# Mutating a helical minibinder against a *Sphingomonas* enzyme

The starting design was a 91-residue minibinder whose second and third helices lay against its target, a mycothiol-dependent enzyme of the maleylpyruvate isomerase family from *Sphingomonas paeninsulae*. All structures and effects on binding described here were computed, and none was measured.

Target sequence: MALETAALTFDTDEKIDWFGPPMRISRLFAARQMEVWCYGQDVYDTFGVKRINADRIRQVVDFGVRTRRFAFDINGLDVPTAPEVSLSSPGGEVWHWGDAQAVERIYGTAEQFALVVTQRRNIEDTSLVVQGDGAAKWMTIAQTIAGGPFTPPRPGLRI

Starting binder sequence: MSESFLEELKELLQEAAREIIREAKEKKSDNEDFYISIMRKAYKAFLEVVREYYKEQSGSFGKKIEINQEDVEKIVEIMEYFVEEILKFLR

Computed backbone of the complex, before any changes:
């Protein structure tokens, strides 16, 4: 609550030295929204109930895309050229990230992408279409939670 | 989900919250790492309470407790409230 209110009153480019090392307020807010969604998914999975998402998950997806380099860095890997990411939203829009001329591509639903990048699903348990070796590697190591490196669940474990 | 399931779950969660707050006040620090660690501890404690209670209720009667979409939404709202209340006490 206090963090969300603070994000509403500040320019997104300002650095805030609240709660530890400086970071931009927009990234601090985005990390909180990602974690709330991520832990909420754990509740749904605990009960085996399918989650109904709304376009608010764009914040989770955007954070996942923004942490691509982080995922390669923490795994000690060279960062490949970024793919184009094209995702259908829960509300029926199409969301895009990356260079329109990118050779590599990821497309499918925003929901499945959010699940992969938060490590709540293994890429093998999704219908995401992944084209290119760099994009494929990213979908096996993607991580939005600080720390680690952490690993996604084994195929079949969280479906 | 019965009202008794939800009320018992809330009681267990209140006890978990009191323990987290008590321990956190003994070690309180002003840095972000401390607050992030408490937040993650709160989420993990929440999930553990939920998982153990659900398992206990299901195993005790030999039947699966019926939990639907609306029930899970309520539990997620309770989780958000649980975490926010813990963090509020530390500010």
């Amino acid at each position: 609550m206090a963090l969300e209110t603070a994000a509403l009153t500040f320019d997104t480019d300002e650095k805030i030295d609240w709660f530890g090392p400086p970071m931009r307020i927009s990234r601090l807010f985005a990390a909180r929204q990602m974690e709330v969604w991520c832990y909420g998914q754990d509740v749904y999975d605990t009960f085996g109930v399918k989650r109904i998402n709304a376009d608010r998950i764009r914040q989770v997806v955007d954070f996942g895309v923004r942490t691509r380099r982080f995922a390669f860095d923490i795994n000690g890997l060279d960062v490949p050229t970024a793919p184009e990411v094209s995702l259908s939203s829960p509300g029926g829009e199409v969301w895009h990230w990356g260079d329109a001329q990118a050779v590599e591509r990821i497309y499918g639903t925003a929901e499945q992408f959010a699940l992969v990048v938060t490590q709540r699903r293994n890429i093998e348990d999704t219908s995401l279409v992944v084209q290119g070796d760099g994009a494929a590697k990213w979908m096996t190591i993607a991580q939005t939670i600080a720390g680690g490196p952490f690993t996604p669940p084994r195929p079949g474990l969280r479906i | 989900m019965s009202e008794s399931f939800l009320e018992e779950l809330k009681e267990l969660l209140q006890e978990a919250a009191r323990e987290i707050i008590r321990e956190a006040k003994e070690k309180k620090s002003d840095n972000e790492d401390f607050y992030i660690s408490i937040m993650r501890k709160a989420y993990k404690a929440f999930l553990e309470v939920v998982r153990e209670y659900y398992k206990e209720q299901s195993g005790s009667f030999g039947k699966k407790i019926e939990i639907n979409q609306e029930d899970v939404e309520k539990i997620v709202e309770i989780m958000e409230y649980f975490v926010e209340e813990i963090l509020k006490f530390l500010r």

The binder mainly covered the target helix carrying R32 through F47. Binder Y43 rested on target Y39, while binder L47, V72, I75, V76 and M79 surrounded target V43. The ring of target F47 met binder V50, Y54, I67, V72 and I75. Binder R40 and E84 formed salt bridges with target E35 and R32, respectively, and binder R51 hydrogen-bonded to target T46.

Each trial introduced mutations into the best binder so far, called the template.

## Trial 1: L47M and I67R

As a result of L47M and I67R, predicted affinity decreased. The methionine kept leucine's contacts with target D42 and V43, and the arginine still touched target F47, but the binder shifted and its R51 lost the hydrogen bond to target T46. Placing a charge against an aromatic patch may have been costly, although either mutation could have been responsible.

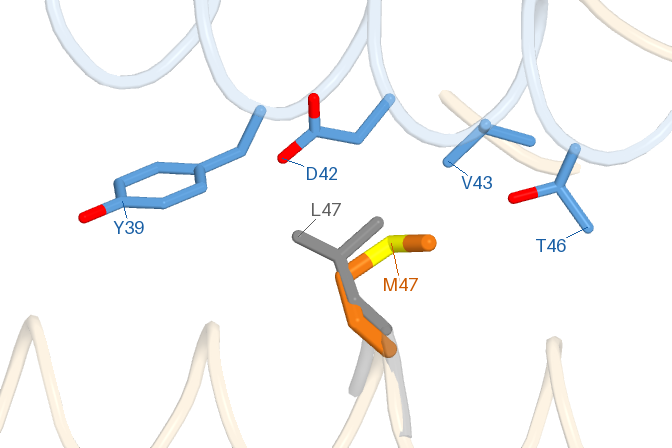
L47M near target Y39, D42, V43 and T46, with the old side chain gray, the new one orange and target residues blue. In every panel, a dashed line is a polar contact in that particular model; the discussion ignores those that don't recur across predictions.

## Trial 2: V50F and V72Y

With V50F and V72Y, the modelled association seemed to deteriorate sharply. Binder F50 reached target V43 as well as F47, and binder Y72 kept all of valine's partners. However, the pose moved, pulling binder I67 and I75 off target F47 and breaking the hydrogen bond to target T46. Two rings probably overfilled a space suited to valines.

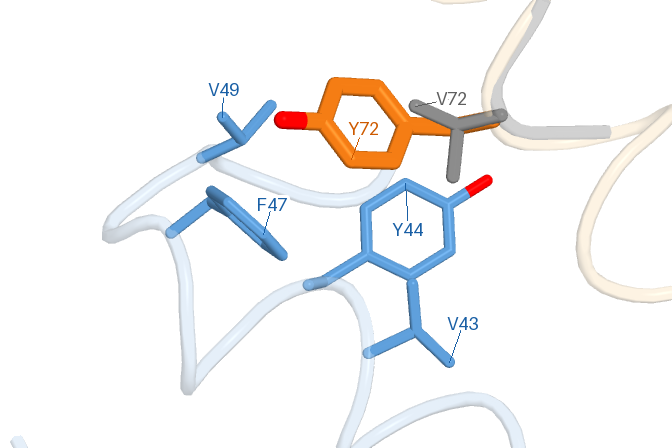
V72Y among target V43, Y44, F47 and V49.

## Trial 3: I67L and Q69G

I67L with Q69G amounted to a neutral change for predicted binding. Leucine took over isoleucine's place on target F47. Glycine gave up glutamine's packing against target V49 and I52, while binder E73 gained a hydrogen bond to target Y44 in the shifted pose. The glutamine therefore appeared dispensable here.

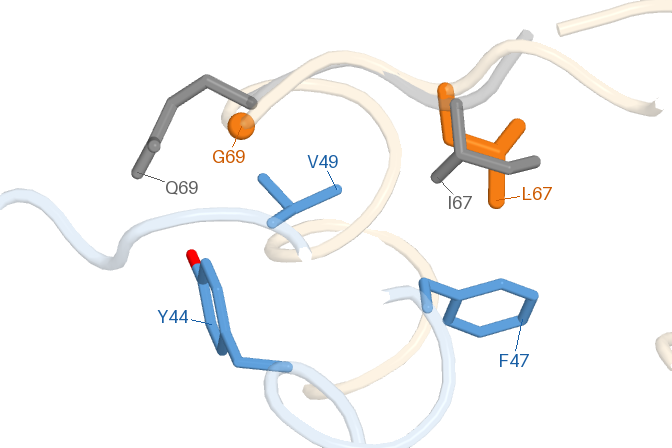
Q69G and I67L beside target Y44, F47 and V49.

## Trial 4: D33I and Y35F

Following D33I and Y35F, the target was expected to be bound about as well as by the template. Binder D33 had only grazed target F19, and neither its replacement nor either ring at binder position 35 made lasting contact. There was apparently little to lose at this edge.

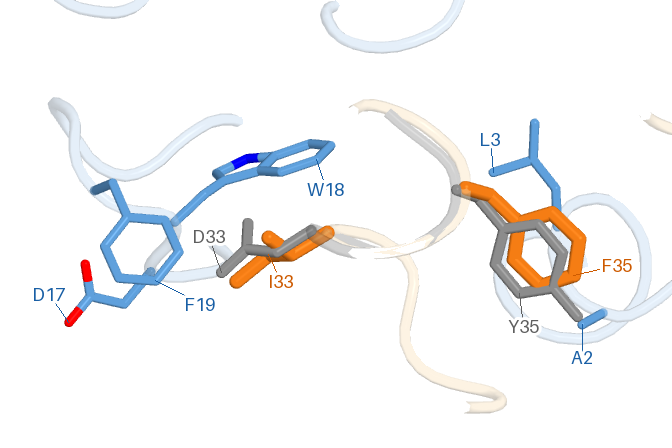
D33I and Y35F, shown with target A2, L3, D17, W18 and F19.

## Trial 5: R51L and Q69A

For the R51L and Q69A variant, the interface was predicted to bind far worse. Leucine could not supply arginine's hydrogen bond to target T46 and scarcely reached that residue, while alanine gave up the packing on target V49 and I52. Since glycine had been tolerated at binder position 69, R51L was the likelier cause.

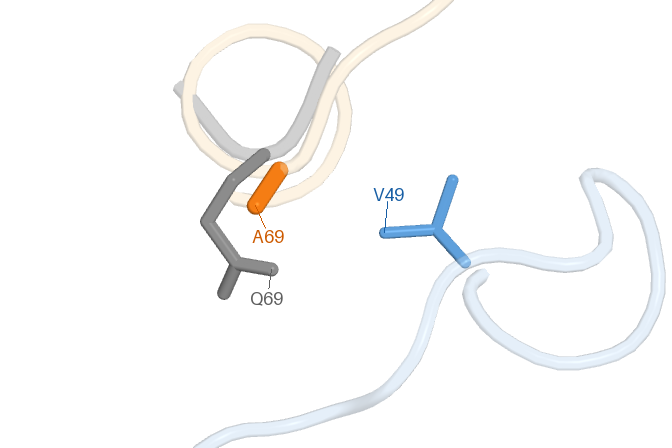
Q69A next to target V49.

## Trial 6: D33H and I67F

After D33H and I67F, computed affinity held. Histidine made no lasting target contact, and phenylalanine lay against target F47 as isoleucine had. Binder position 67 thus seemed to accept several hydrophobic shapes, perhaps because a loop can adjust around them.

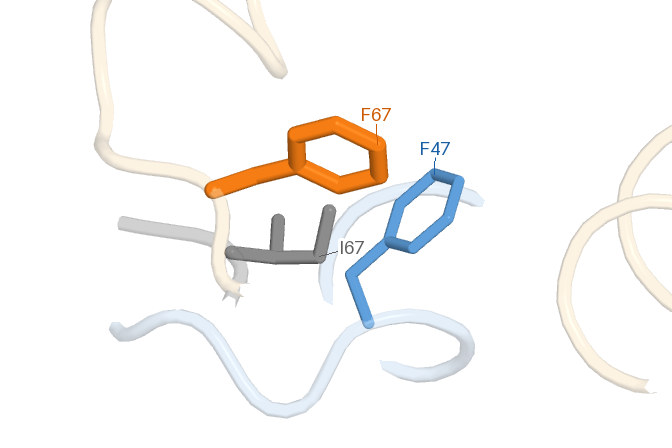
I67F beside target F47.

## Trial 7: Q69R and E73P

With Q69R and E73P, the predicted association appeared to weaken greatly. Arginine hydrogen-bonded to the backbone of target F47 and G48, and proline packed against target Y44, which glutamate had only brushed. These contacts belonged to a different pose, however. Proline lacks the backbone NH used in helical hydrogen bonding and may have distorted helix 3, though it was not tested alone.

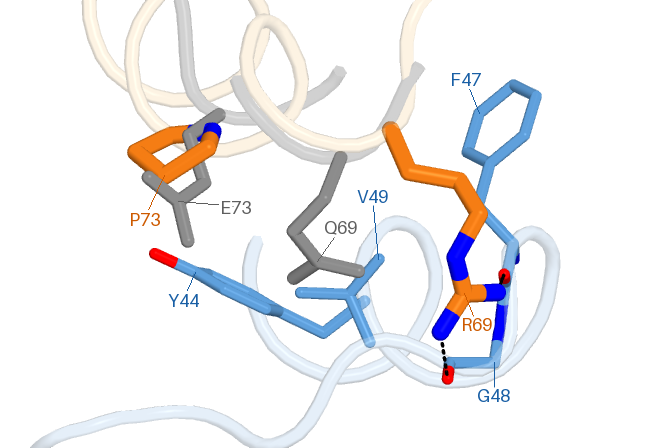
Q69R and E73P near target Y44, F47, G48 and V49.

## Trial 8: Y43D and L47F

Y43D with L47F was a large downgrade to modelled binding. Aspartate still touched target Y39 and formed a salt bridge with target R32, but it also brought negative charge close to target E35. Phenylalanine kept only target D42 of leucine's two partners, and the hydrogen bond to target T46 disappeared. Charge repulsion, the missing tyrosine ring and extra bulk at binder position 47 could all have contributed.

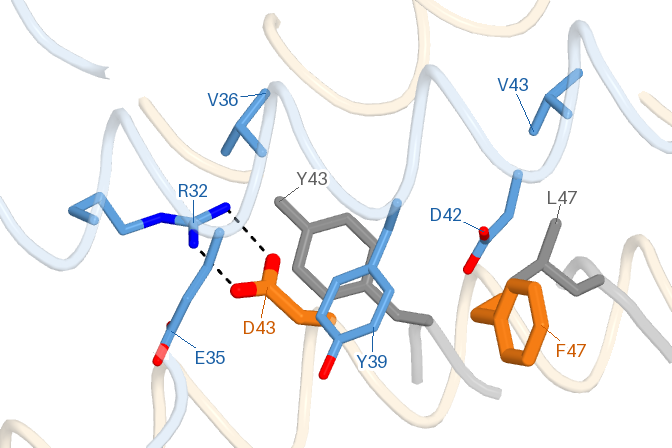
Y43D and L47F facing target R32, E35, V36, Y39, D42 and V43.

## Trial 9: R51I and Y54F

Following R51I and Y54F, the target was predicted to be bound worse than by the template. Phenylalanine preserved tyrosine's contact with target F47. Isoleucine packed against target T46 but could not hydrogen-bond to it. Together with trial 5, this suggested that the threonine's hydroxyl favored a polar neighbor at binder position 51.

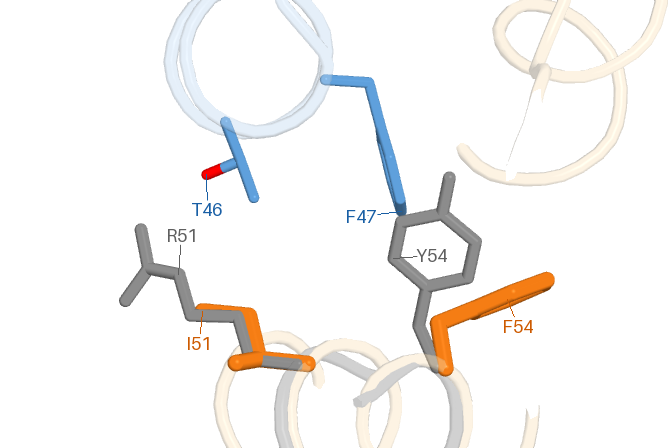
R51I and Y54F alongside target T46 and F47.

## Trial 10: Y43V and V72W

The Y43V and V72W variant was expected to bind far worse. It could not be placed reliably on the target, so its contacts were unknown. Valine removed the ring that had rested on target Y39, while tryptophan added bulk where a valine had fitted among target V43, Y44, F47 and V49. Crowding was plausible, as with tyrosine in trial 2.

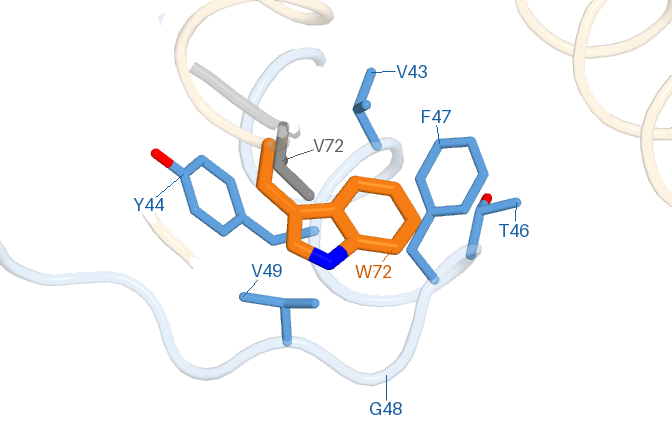
V72W, overlaid on the template's pose, with target V43, Y44, T46, F47, G48 and V49.

## Trial 11: V50T and R91K

With V50T and R91K in place, predicted affinity held. Threonine has nearly the shape of valine and kept the contact with target F47, suggesting that size mattered more there than strict hydrophobicity. The binder's last residue only skimmed the target, at A2 before and W18 afterward.

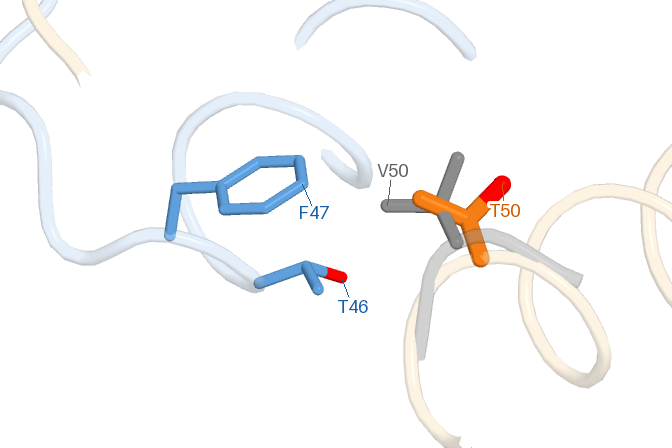
V50T beside target T46 and F47.

## Trial 12: R40V and I75R

With R40V and I75R, the computed association seemed to deteriorate severely, and no dependable pose emerged. Valine could not replace arginine's salt bridge to target E35. I75R put a charge where isoleucine had covered the hydrophobic target residues V43 and F47. Either mutation might have been enough.

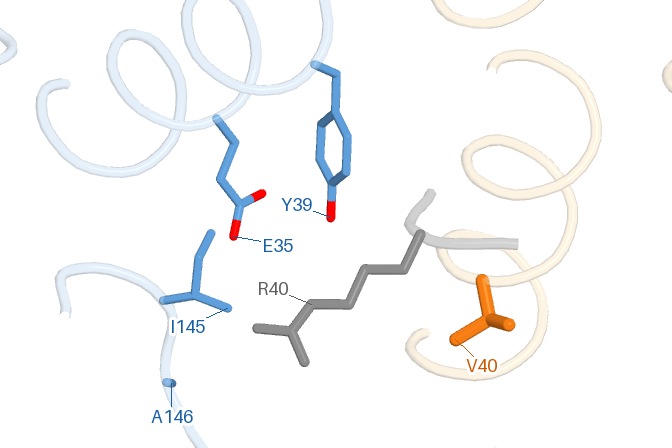
R40V, overlaid on the template's pose, with target E35, Y39, I145 and A146.

## Trial 13: E32S and R51Q

E32S with R51Q was an upgrade to predicted binding. Glutamine kept both the hydrogen bond and the packing against target T46, using a shorter, uncharged side chain. Serine lost glutamate's faint touch on target W18. As the pose shifted, binder I21 and F89 reached target F10, and binder M39 met target E35. These contacts may have helped, but neither mutation could be credited alone. Both were carried into the new template.

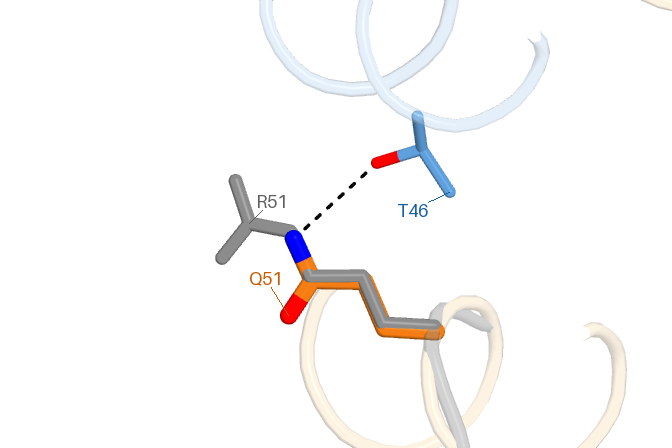
R51Q next to target T46.

## Trial 14: Y35N and Y81W

Following Y35N and Y81W, the target was expected to be bound as well as by the template. Neither position held a steady target contact before or after. In the adjusted pose, binder M79 gained packing on target V36 and G40, while binder Q51 lost its hydrogen bond to target T46. That bond was evidently not essential in every setting.

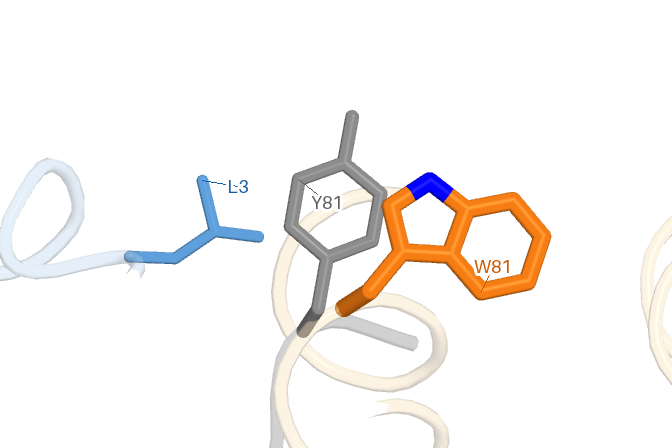
Y81W, shown with target L3.

## Trial 15: L47V and V76I

For the L47V and V76I variant, the interface was predicted to bind better. Binder V47 kept target D42 and binder I76 kept target G40 and Y44, although both lost target V43. The binder resettled, bringing its F5 onto target F47, its R40 onto target F150 and its Y43 onto target E35, while its V72 left target F47. Trimming one helix and slightly enlarging the other may have improved the fit. Both mutations joined the template.

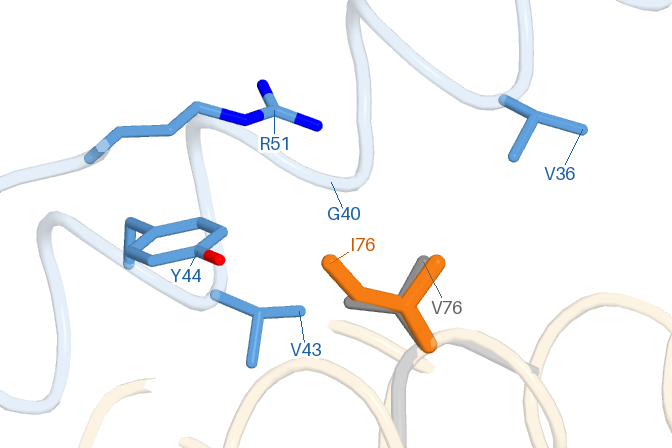
V76I among target V36, G40, V43, Y44 and R51.

## Trial 16: S32E and Y43F

After S32E and Y43F, modelled affinity held. The restored glutamate traded serine's contact with target F19 for backbone hydrogen bonds to target R27 and L28 and a salt bridge to that arginine, with no net benefit. Phenylalanine retained target E35 and Y39 and added V36, suggesting that the ring at binder position 43 mattered more than its hydroxyl.

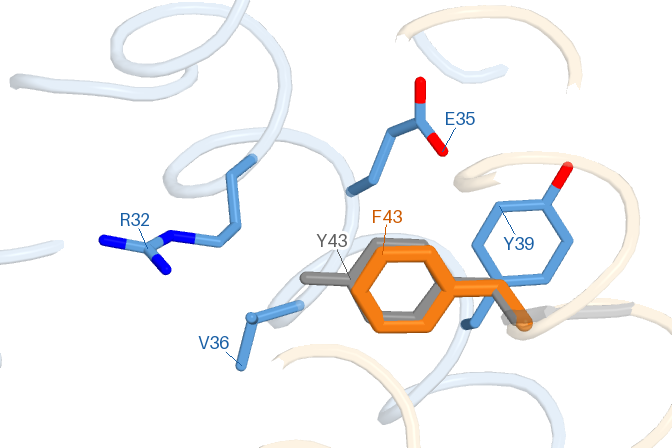
Y43F facing target R32, E35, V36 and Y39.

## Trial 17: Y35W and I67L

With Y35W and I67L, the predicted association seemed to hold. Binder Y35, which by then rested on target F19, gave way to a tryptophan that only brushed target W18. Leucine again covered target F47, now joined by binder I65. That added packing may have offset the loss of binder Q51's hydrogen bond to target T46.

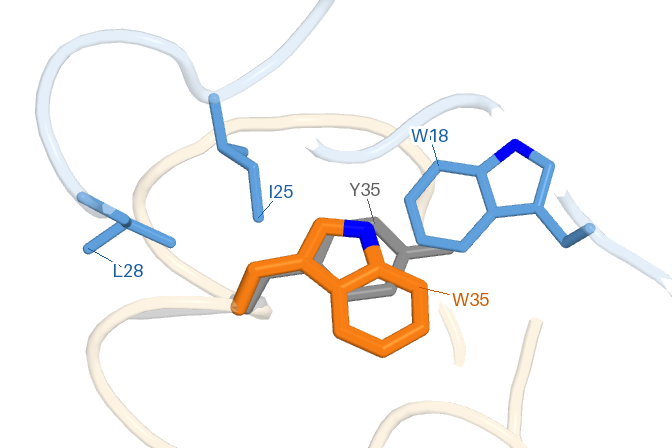
Y35W, shown with target W18, I25 and L28.

## Trial 18: I36L and M39Q

I36L with M39Q was neutral for computed binding. The contact at binder position 36 moved from target F19 to A146, and glutamine replaced methionine's packing on target E35 with a hydrogen bond. These exchanges appeared to be roughly even.

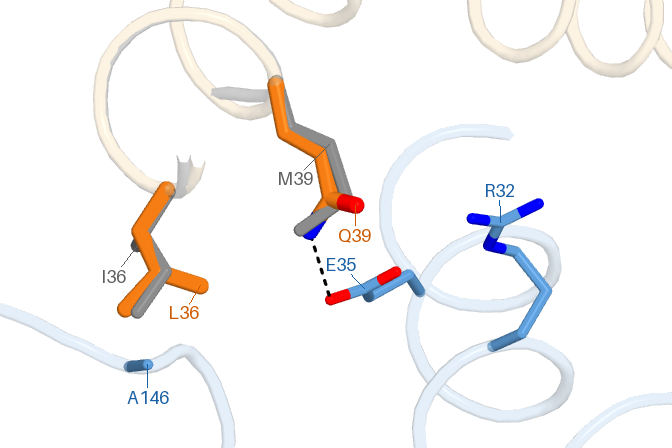
M39Q and I36L near target R32, E35 and A146.

## What this target wants from a binder

The best design came from trial 15. It carried E32S, L47V, R51Q and V76I, and was predicted to bind better than the starting design, with a confidently modelled interface.

Final binder sequence: MSESFLEELKELLQEAAREIIREAKEKKSDNSDFYISIMRKAYKAFVEVVQEYYKEQSGSFGKKIEINQEDVEKIIEIMEYFVEEILKFLR

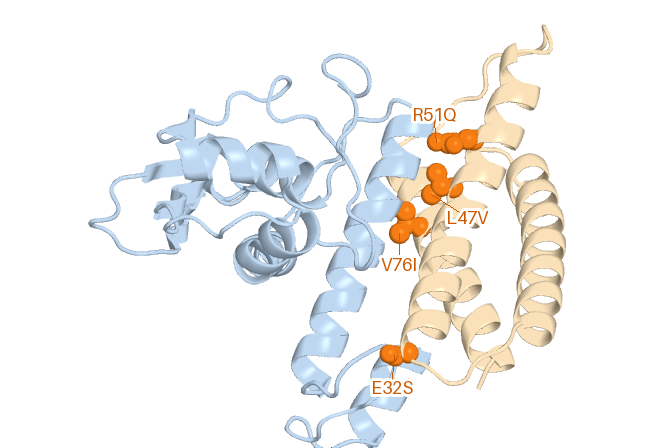
The final complex, with the target pale blue, the binder pale orange and side chains that differ from the start as orange spheres.

Because mutations came in pairs, preferences at single positions remained inferences. The predictions favored compact hydrophobic residues across target G40 through F47: binder V47, V72, I75 and I76, with valine or threonine at 50. Target F47 also drew on binder F5, Y54 and position 67, where isoleucine, leucine and phenylalanine all served.

They also favored an aromatic ring at binder position 43 against target Y39, and a polar side chain at binder position 51, glutamine in the best design, beside target T46. At the rim, binder R40 ended up hydrogen-bonded to the backbone of target A146, and binder E84 kept its salt bridge with target R32. Binder positions 33, 35, 81 and 91 tolerated the substitutions tried.

On the binder, the predictions argued against large rings at 47, 50 or 72, arginine at 67 or 75, aspartate or valine at 43, aliphatic residues at 40 or 51, and proline at 73 in helix 3.